A minibinder against the bacteriocin immunity protein of Loigolactobacillus rennini

Target sequence: MNKKSNKLFEDISKTYADQQVQNNPEIAKLLLDCGESLQNGDRQQLVCTQLSNGIASYLLGHQFKAPKSVLKLYSQIEKSASTYRGAMSSSIWLNEL

Starting binder sequence: EEEEEVEILFIAAKSILQIYYANSKSEEIKRVLRRMLRALSSEEWRQHGVEGARELFRDFFEEIADAIIAEEN

Computed backbone of the complex, before any changes:
């Protein structure tokens, strides 16, 4: 795995260790699923998108409240996800808005 | 630090609105989403702190949910 893949896995693992996350089964499961995807060799950018969508869905159902560690993780993966979208075909996304 | 958290909430709200926009087939819902995305561009929400941002974004998505329910009925 390259250095970026290790960083994402480390960030997920650190967020998972947060006690507020441990007390939140929905977020804990999301982080475990994403961590397993990285260990199975799934592309890091696809895992970033999966994780970003999962956190976004959680915020919708919880009045935009989440553990601070989850919010920090979200900010980091959104920067990476935005880069990934640019590499694929981001012009379609931008033109619709 | 609070500025950072507000920015993160803004990023989340914008991303969610864009996802709803990309997946909606309804022009009425798309119009509501465009209005909300324009409101985010005005940046007035930054002046209300973390709790104000949460309330605004929650209100946006409650309005979207109401619009979806209204279309289904």
């Amino acid at each position: 795995m390259n250095k970026k893949s290790n960083k994402l896995f480390e960030d997920i693992s650190k967020t998972y260790a947060d006690q507020q996350v441990q007390n939140n089964p929905e977020i804990a499961k999301l982080l475990l699923d994403c961590g397993e995807s990285l260990q199975n060799g799934d592309r890091q950018q696809l895992v970033c998108t999966q994780l970003s969508n999962g956190i976004a869905s959680y915020l919708l159902g919880h009045q935009f409240k989440a553990p601070k560690s989850v919010l920090k993780l979200y900010s980091q993966i959104e920067k990476s996800a935005s880069t990934y979208r640019g590499a694929m075909s981001s012009s379609i996304w931008l033109n619709e808005l | 630090e609070e500025e950072e958290e507000v920015e993160i909430l803004f990023i989340a709200a914008k991303s969610i609105l864009q996802i709803y926009y990309a997946n909606s087939k309804s022009e009425e819902i798309k119009r509501v989403l465009r209005r909300m995305l324009r409101a985010l561009s005005s940046e007035e929400w930054r002046q209300h702190g973390v709790e104000g941002a949460r309330e605004l974004f929650r209100d946006f998505f409650e309005e979207i949910a109401d619009a979806i329910i209204a279309e289904e009925n």

All structures here are computed, and each effect on binding is a judgment drawn from those models, not a measurement.

1. The first mutant changes binder Tyr21 to Trp and Phe57 to Val. Tyr21, in helix 1, rests against target Glu96, and Phe57, in helix 4, against target Phe64. Predicted binding is reduced, and the starting design stays. The mutant has no reliable placement on the target, so it is unclear whether the larger ring or the lost one is responsible.

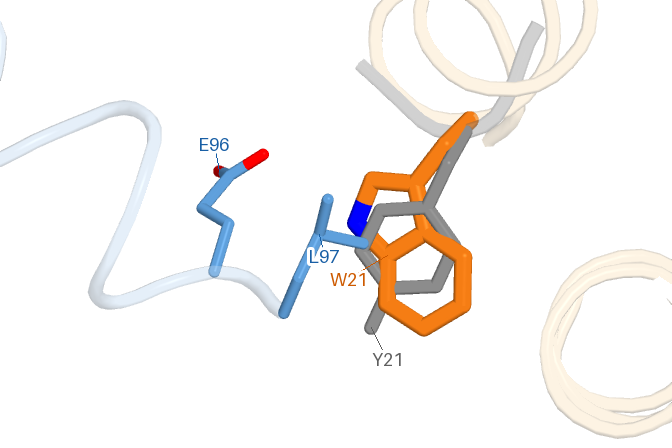
Tyr21 to Trp, overlaid on the earlier pose near target Glu96 and Leu97, with the old side chain gray, the new one orange and target residues blue. These views use one predicted model apiece and draw its polar contacts as dashes; the text follows the consensus of the predictions, so the two can differ.

2. Ile16 goes to Leu and Arg54 to Gln. In helix 1, Ile16 lies against target Ala56, Leu60 and Phe64; in helix 4, Arg54 touches target Phe64 and Lys65 and hydrogen-bonds to the Phe64 backbone. The calculation favors the pair, and both are carried forward. These contacts all survive, and binder Glu5 now reaches target Lys68. Removing a positive charge beside Lys65 may help, though neither mutation is isolated.

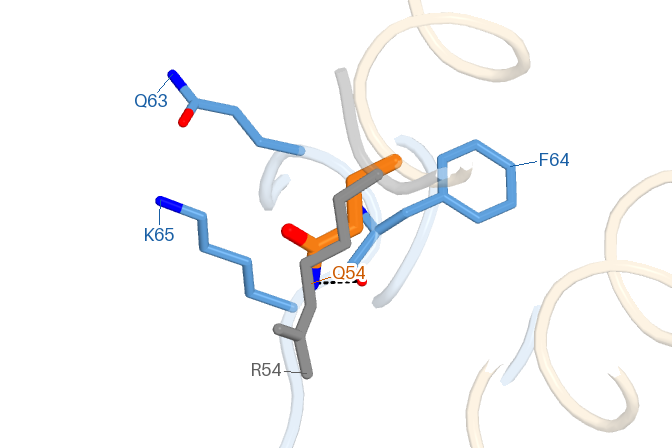
Arg54 to Gln beside target Gln63, Phe64 and Lys65.

3. Ala12 becomes His and Arg34 becomes Ala. Ala12, in helix 1, sits against target Tyr74, while Arg34, in helix 2, forms a salt bridge with target Glu96. Against the best design so far, the mutant is strongly disfavored and is dropped. The model cannot settle on a complex. Histidine may crowd Tyr74, but the loss of the charge pair could also matter.

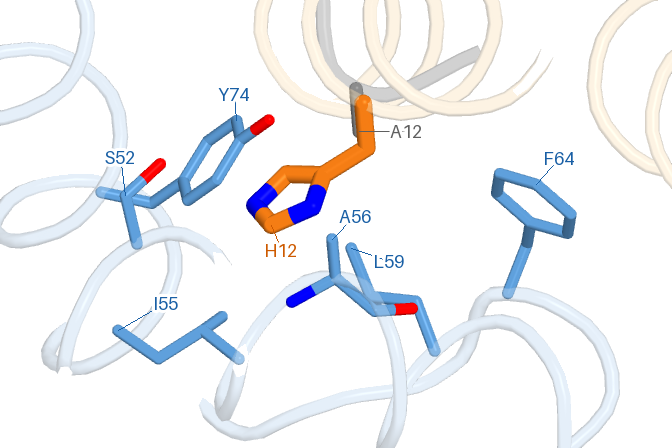
Ala12 to His, overlaid on the earlier pose among target Ala56, Leu59, Phe64 and Tyr74.

4. Ile8, which meets target Leu71 and Ser75 from helix 1, changes to Leu. Predicted binding is improved, and the mutation is kept. Leu8 holds on to Leu71 and trades Ser75 for target Lys68 and Lys72. Binder Glu4 gains a salt bridge with Lys68, and binder Leu9 reaches Leu71. Leucine branches farther from the backbone, which probably lets it lie along the lysines' nonpolar stems and seats this end of the helix better.

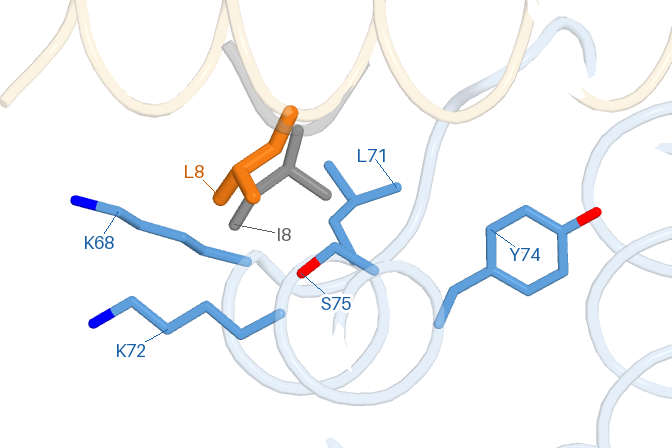
Ile8 to Leu with target Lys68, Leu71, Lys72 and Ser75.

5. Ala12, still against target Tyr74, is replaced by Trp alone. This is predicted to be very harmful, so alanine stays. No dependable binding arrangement emerges. Here the cost belongs to position 12, and the likely reason is that helix 1 runs too close to the target to admit a bulky ring.

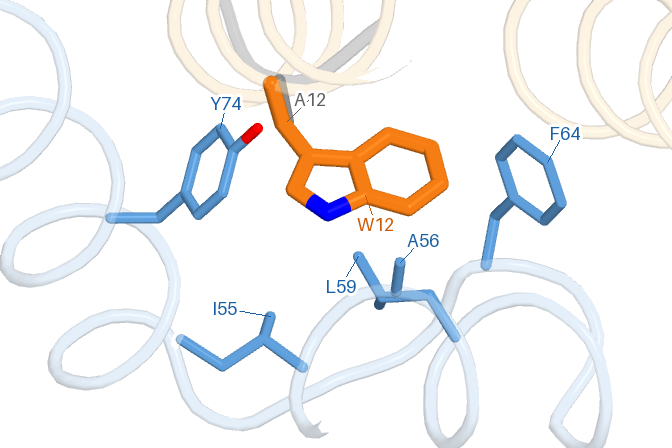
Ala12 to Trp among target Ile55, Ala56, Leu59, Phe64 and Tyr74.

6. Ala13 in helix 1 and Phe57 in helix 4 both become Tyr. Each original side chain touches target Phe64. Predicted binding is greatly reduced, with no credible pose, and neither mutation is retained. A ring in place of a methyl group could fill the space Phe64 needs, although the added hydroxyl at position 57 cannot be excluded.

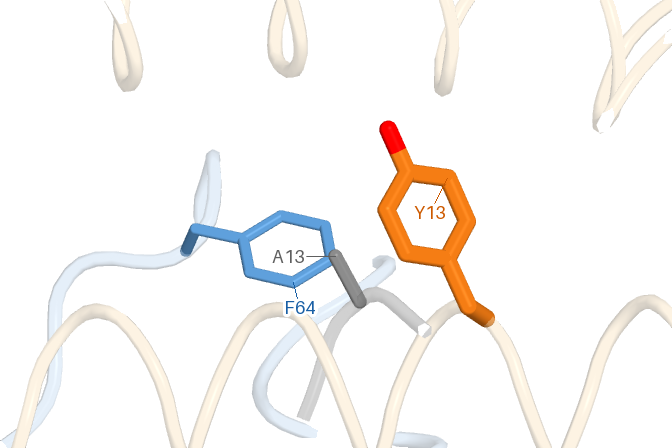
Ala13 to Tyr, overlaid on the earlier pose beside target Phe64.

7. Glu1 changes to Ile and Leu37 to Asn. Glu1, in the opening loop, only grazes target Lys68 at this stage, as Leu37 in helix 2 does target Leu97. Predicted binding is essentially unchanged, and the best design so far stands. Ile1 still brushes Lys68, while Asn37 has no lasting target contact. Both positions seem peripheral in this design.

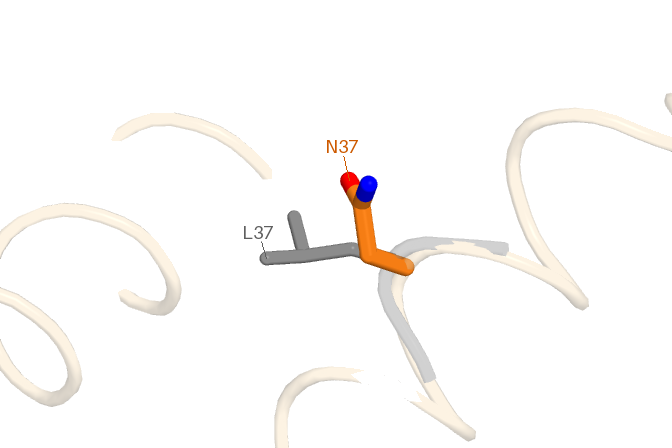
Leu37 to Asn, with the old binder overlaid on the new pose and no target residue close enough to draw.

8. Arg34 goes to Met and Arg58 to His. Arg34 by now has no consistent target contact, whereas Arg58, in helix 4, leans on target Gln63. The calculation strongly disfavors the mutant, which is set aside. Its position on the target is uncertain, and the contacts do not explain so large a loss.

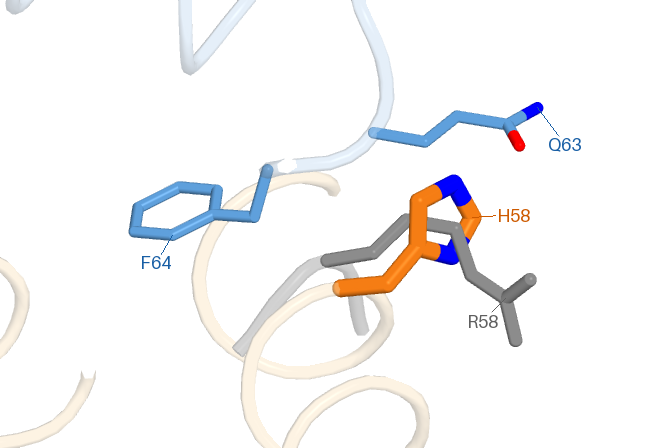
Arg58 to His near target Gln63 and Phe64.

9. In helix 1, Ala12 becomes Pro and Ser15 becomes Phe. Ala12 contacts target Tyr74, and Ser15 hydrogen-bonds to target Glu78. The pair is predicted to be very harmful and is discarded. The model finds no convincing complex. Proline tends to disrupt a helix, and phenylalanine replaces a small hydrogen-bond donor with a bulky nonpolar group, so either could account for it.

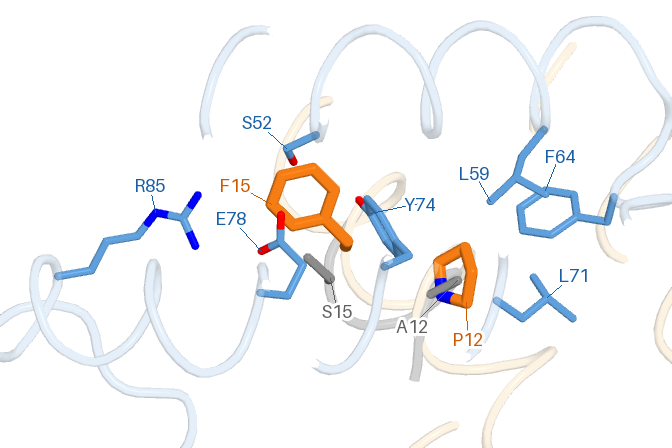
Ala12 to Pro and Ser15 to Phe, overlaid on the earlier pose near target Leu71, Tyr74, Glu78 and Arg85.

10. Ala13, which touches target Phe64, changes to Ser, and Leu17, a helix 1 residue without a regular target contact, changes to Trp. Predicted binding is sharply reduced, and both originals remain. The binder no longer docks reliably. A hydroxyl may suit the face of Phe64 poorly, or tryptophan may disturb the packing nearby.

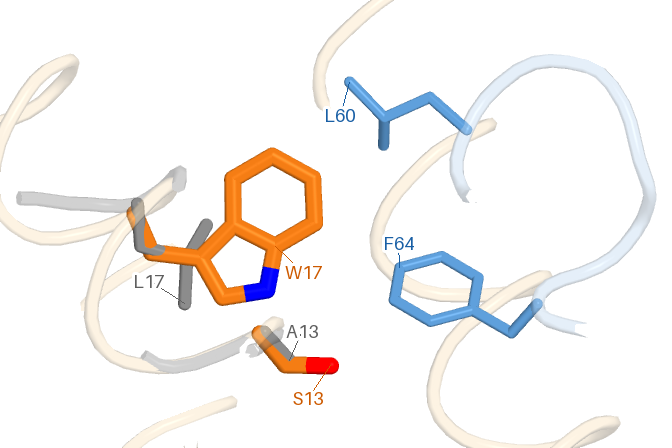
Ala13 to Ser and Leu17 to Trp near target Leu60 and Phe64.

11. Tyr21 goes to Phe and Phe61 to Leu. Tyr21 no longer contacts the target steadily, while Phe61, in helix 4, covers target Leu60 and Phe64. The mutant is heavily disfavored by the calculation and is not kept. Phe21 stays clear of the target, and Leu61 retains both partners while adding target Trp93 and Leu97. The contacts do not explain the drop, and a wider reach evidently need not mean a better fit.

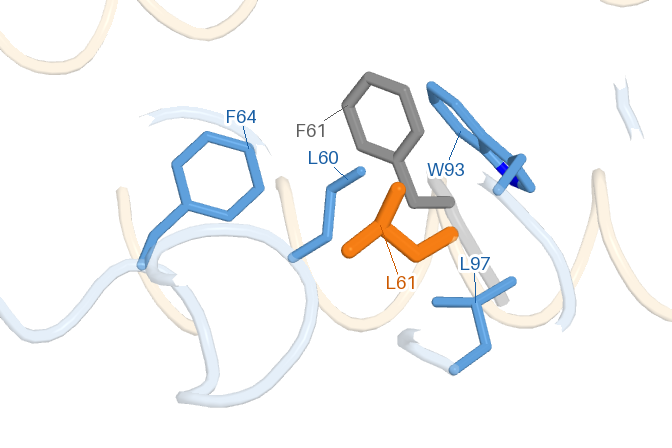
Phe61 to Leu, with the old binder overlaid on the new pose, among target Leu60, Phe64, Trp93 and Leu97.

12. Leu8 and Leu9 both become Phe. Leu8 lies against target Lys68, Leu71 and Lys72, and Leu9 against target Phe64 and Leu71. Predicted binding is much reduced, so the leucines stay. No trustworthy pose remains. Adjacent rigid rings are probably too bulky around Leu71, though one alone might be tolerated.

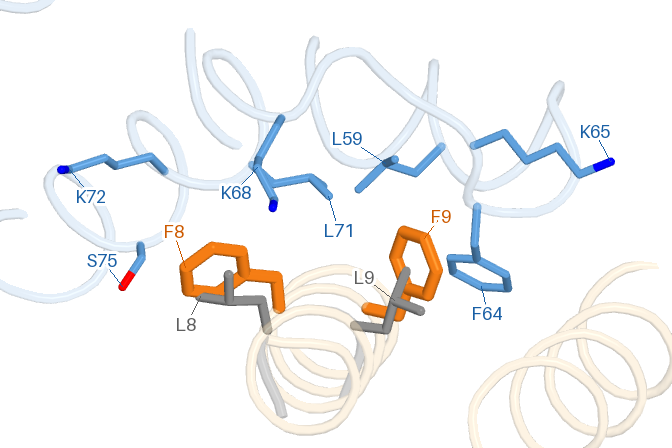
Leu8 to Phe and Leu9 to Phe near target Phe64, Lys68, Leu71 and Lys72.

13. Tyr20 changes to Leu and Ala65 to Arg. Tyr20, in helix 1, only skims target Leu60, and Ala65, in helix 4, makes no stable target contact. Together they are predicted to be helpful, and both are carried forward. Leu20 has no steady partner in this model, but Arg65 reaches target Leu97 and binder Ile19 gains target Trp93. The long arginine may extend the interface, or the smaller leucine may let helix 1 settle closer.

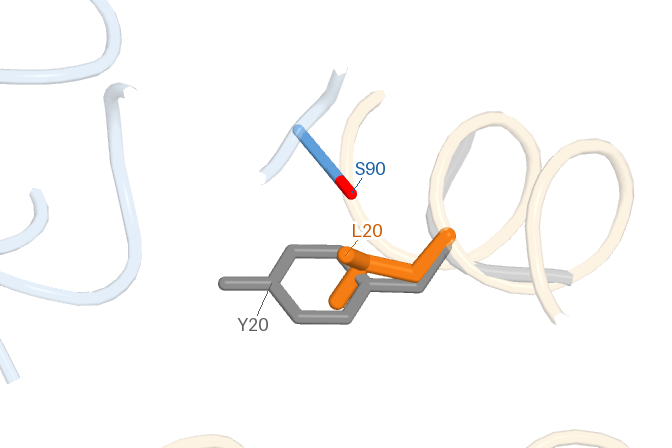
Tyr20 to Leu, with the old binder overlaid on the new pose, near target Ser90.

14. Glu1 becomes Arg and Leu9 becomes Val. Glu1 now makes a backbone hydrogen bond with target Lys68, and Leu9 spans target Phe64 and Leu71. The calculation disfavors the mutant, and it is dropped. Arg1 hardly reaches Lys68 and Val9 loses Leu71, although binder Ile19 picks up target Met88. Valine is probably too short for the span, and arginine brings a like charge toward the lysine.

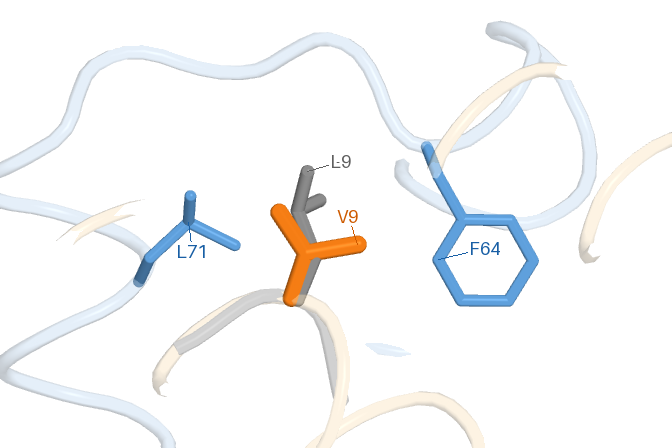
Leu9 to Val near target Phe64 and Leu71.

15. Ile11, in helix 1 against target Ser75, is shortened to Val. The mutation is predicted to be harmless but brings no gain, so Ile11 stays. Valine keeps the same contact, suggesting that the extra carbon contributes little at this polar patch.

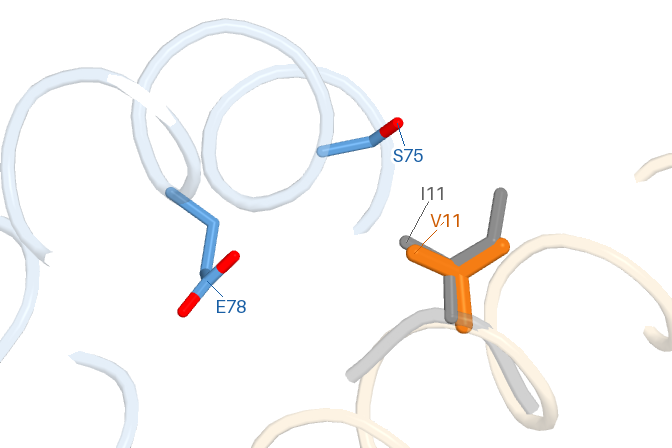
Ile11 to Val beside target Ser75 and Glu78.

16. Leu16 returns to Ile, and Phe57 changes to Met. Leu16 currently touches target Leu60, Phe64 and Trp93, and Phe57 touches Phe64. Predicted binding is about unchanged, and neither mutation is adopted. Ile16 keeps those partners and adds target Ala56, while Met57 still meets Phe64. Position 57 apparently need not be aromatic.

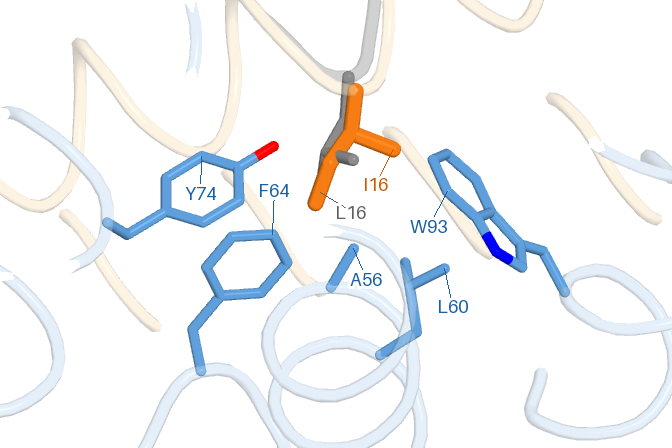
Leu16 to Ile among target Ala56, Leu60, Phe64 and Trp93.

17. Leu16, against target Leu60, Phe64 and Trp93, again goes to Ile, now with Trp45 to Phe in helix 3, which has no persistent target contact. This mutant is favored and becomes the best design so far. Ile16 again adds target Ala56, and Phe45 stays off the interface. The same isoleucine gave no net gain alongside Met57, so either methionine masked a benefit or Phe45 helps indirectly, perhaps through the binder's fold.

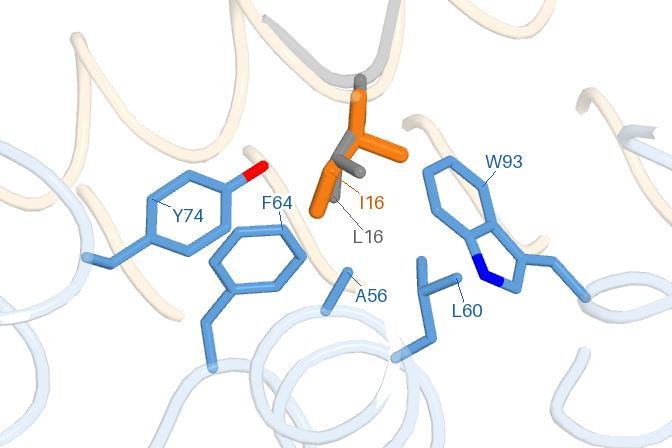
Leu16 to Ile with target Ala56, Leu60, Phe64, Tyr74 and Trp93.

18. In helix 4, Phe57 becomes Ile and Arg58 becomes Thr; the originals rest on target Phe64 and Gln63, respectively. Predicted binding is effectively unchanged, and the mutant is not taken up. Both contacts persist, and Thr58 adds a hydrogen bond to the Gln63 backbone. That bond may simply offset the smaller packing surface.

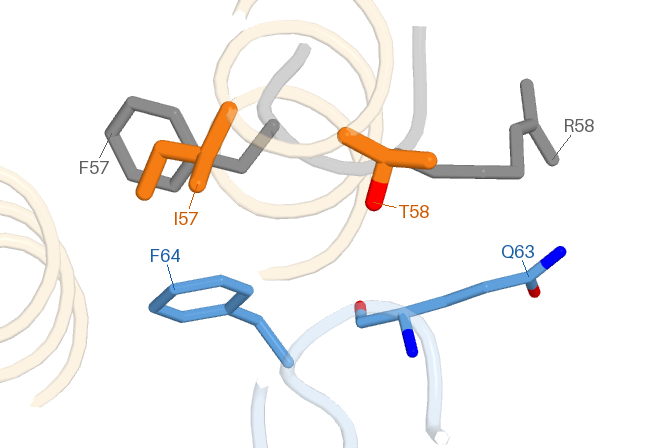
Phe57 to Ile and Arg58 to Thr beside target Gln63 and Phe64.

19. Ala12, against target Tyr74, changes to Val, and Phe57, against target Phe64, changes to Ile. The pair is predicted to be harmful and is dropped. Ile57 keeps Phe64, Val12 adds target Leu71, and binder Glu4 gains a salt bridge with target Lys72. However, binder Ile11 loses target Ser75 and binder Ile16 loses target Leu60. Since Ile57 was tolerated alongside Thr58, valine is the likelier cause, perhaps wedging helix 1 away from the target.

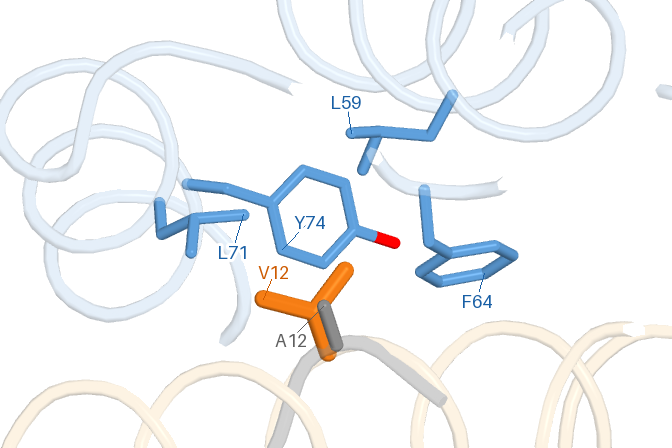
Ala12 to Val among target Leu59, Phe64, Leu71 and Tyr74.

The best design overall is mutant 17, which has a confidently modelled interface and is strongly favored over the start. It carries Ile8 to Leu, Tyr20 to Leu, Trp45 to Phe, Arg54 to Gln and Ala65 to Arg, with position 16 back at Ile.

Final binder sequence: EEEEEVELLFIAAKSILQILYANSKSEEIKRVLRRMLRALSSEEFRQHGVEGAQELFRDFFEEIRDAIIAEEN

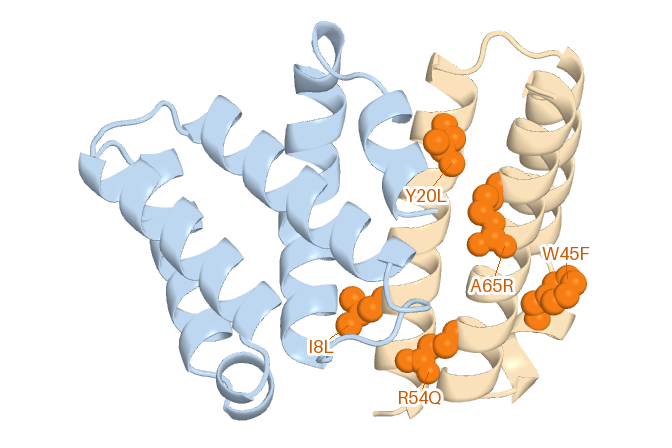
The final complex, with the target pale blue, the binder pale orange and side chains that differ from the start as orange spheres.

The predictions favor a binder whose helices 1 and 4 enclose target Phe64 with nonpolar side chains. In helix 1, leucines suit position 8, against target Lys68, Leu71 and Lys72, and position 9, between target Phe64 and Leu71. Position 16 takes Ile or Leu against target Leu60, Phe64 and Trp93. Alanine is preferred at position 12, facing target Tyr74, and at 13, facing Phe64: every mutant altering either is disfavored, though only Trp12 is tested alone.

In helix 4, the predictions support keeping Phe61 over target Leu60 and Phe64, while position 57 accepts Phe, Met or Ile in the combinations tried. Gln54 hydrogen-bonds to the Phe64 backbone without placing a positive charge beside target Lys65.

Around this core, the final model pairs binder Glu1 and Glu4 with target Lys68, and binder Ser15 hydrogen-bonds to target Tyr74 and Glu78. Binder Ile19 and Leu20 cover target Trp93, and binder Arg65 hydrogen-bonds to the backbone of target Leu97. The calculations argue against bulk or proline at position 12 and, less directly, against rings at positions 8, 9, 13 and 15 or a shorter side chain at 9.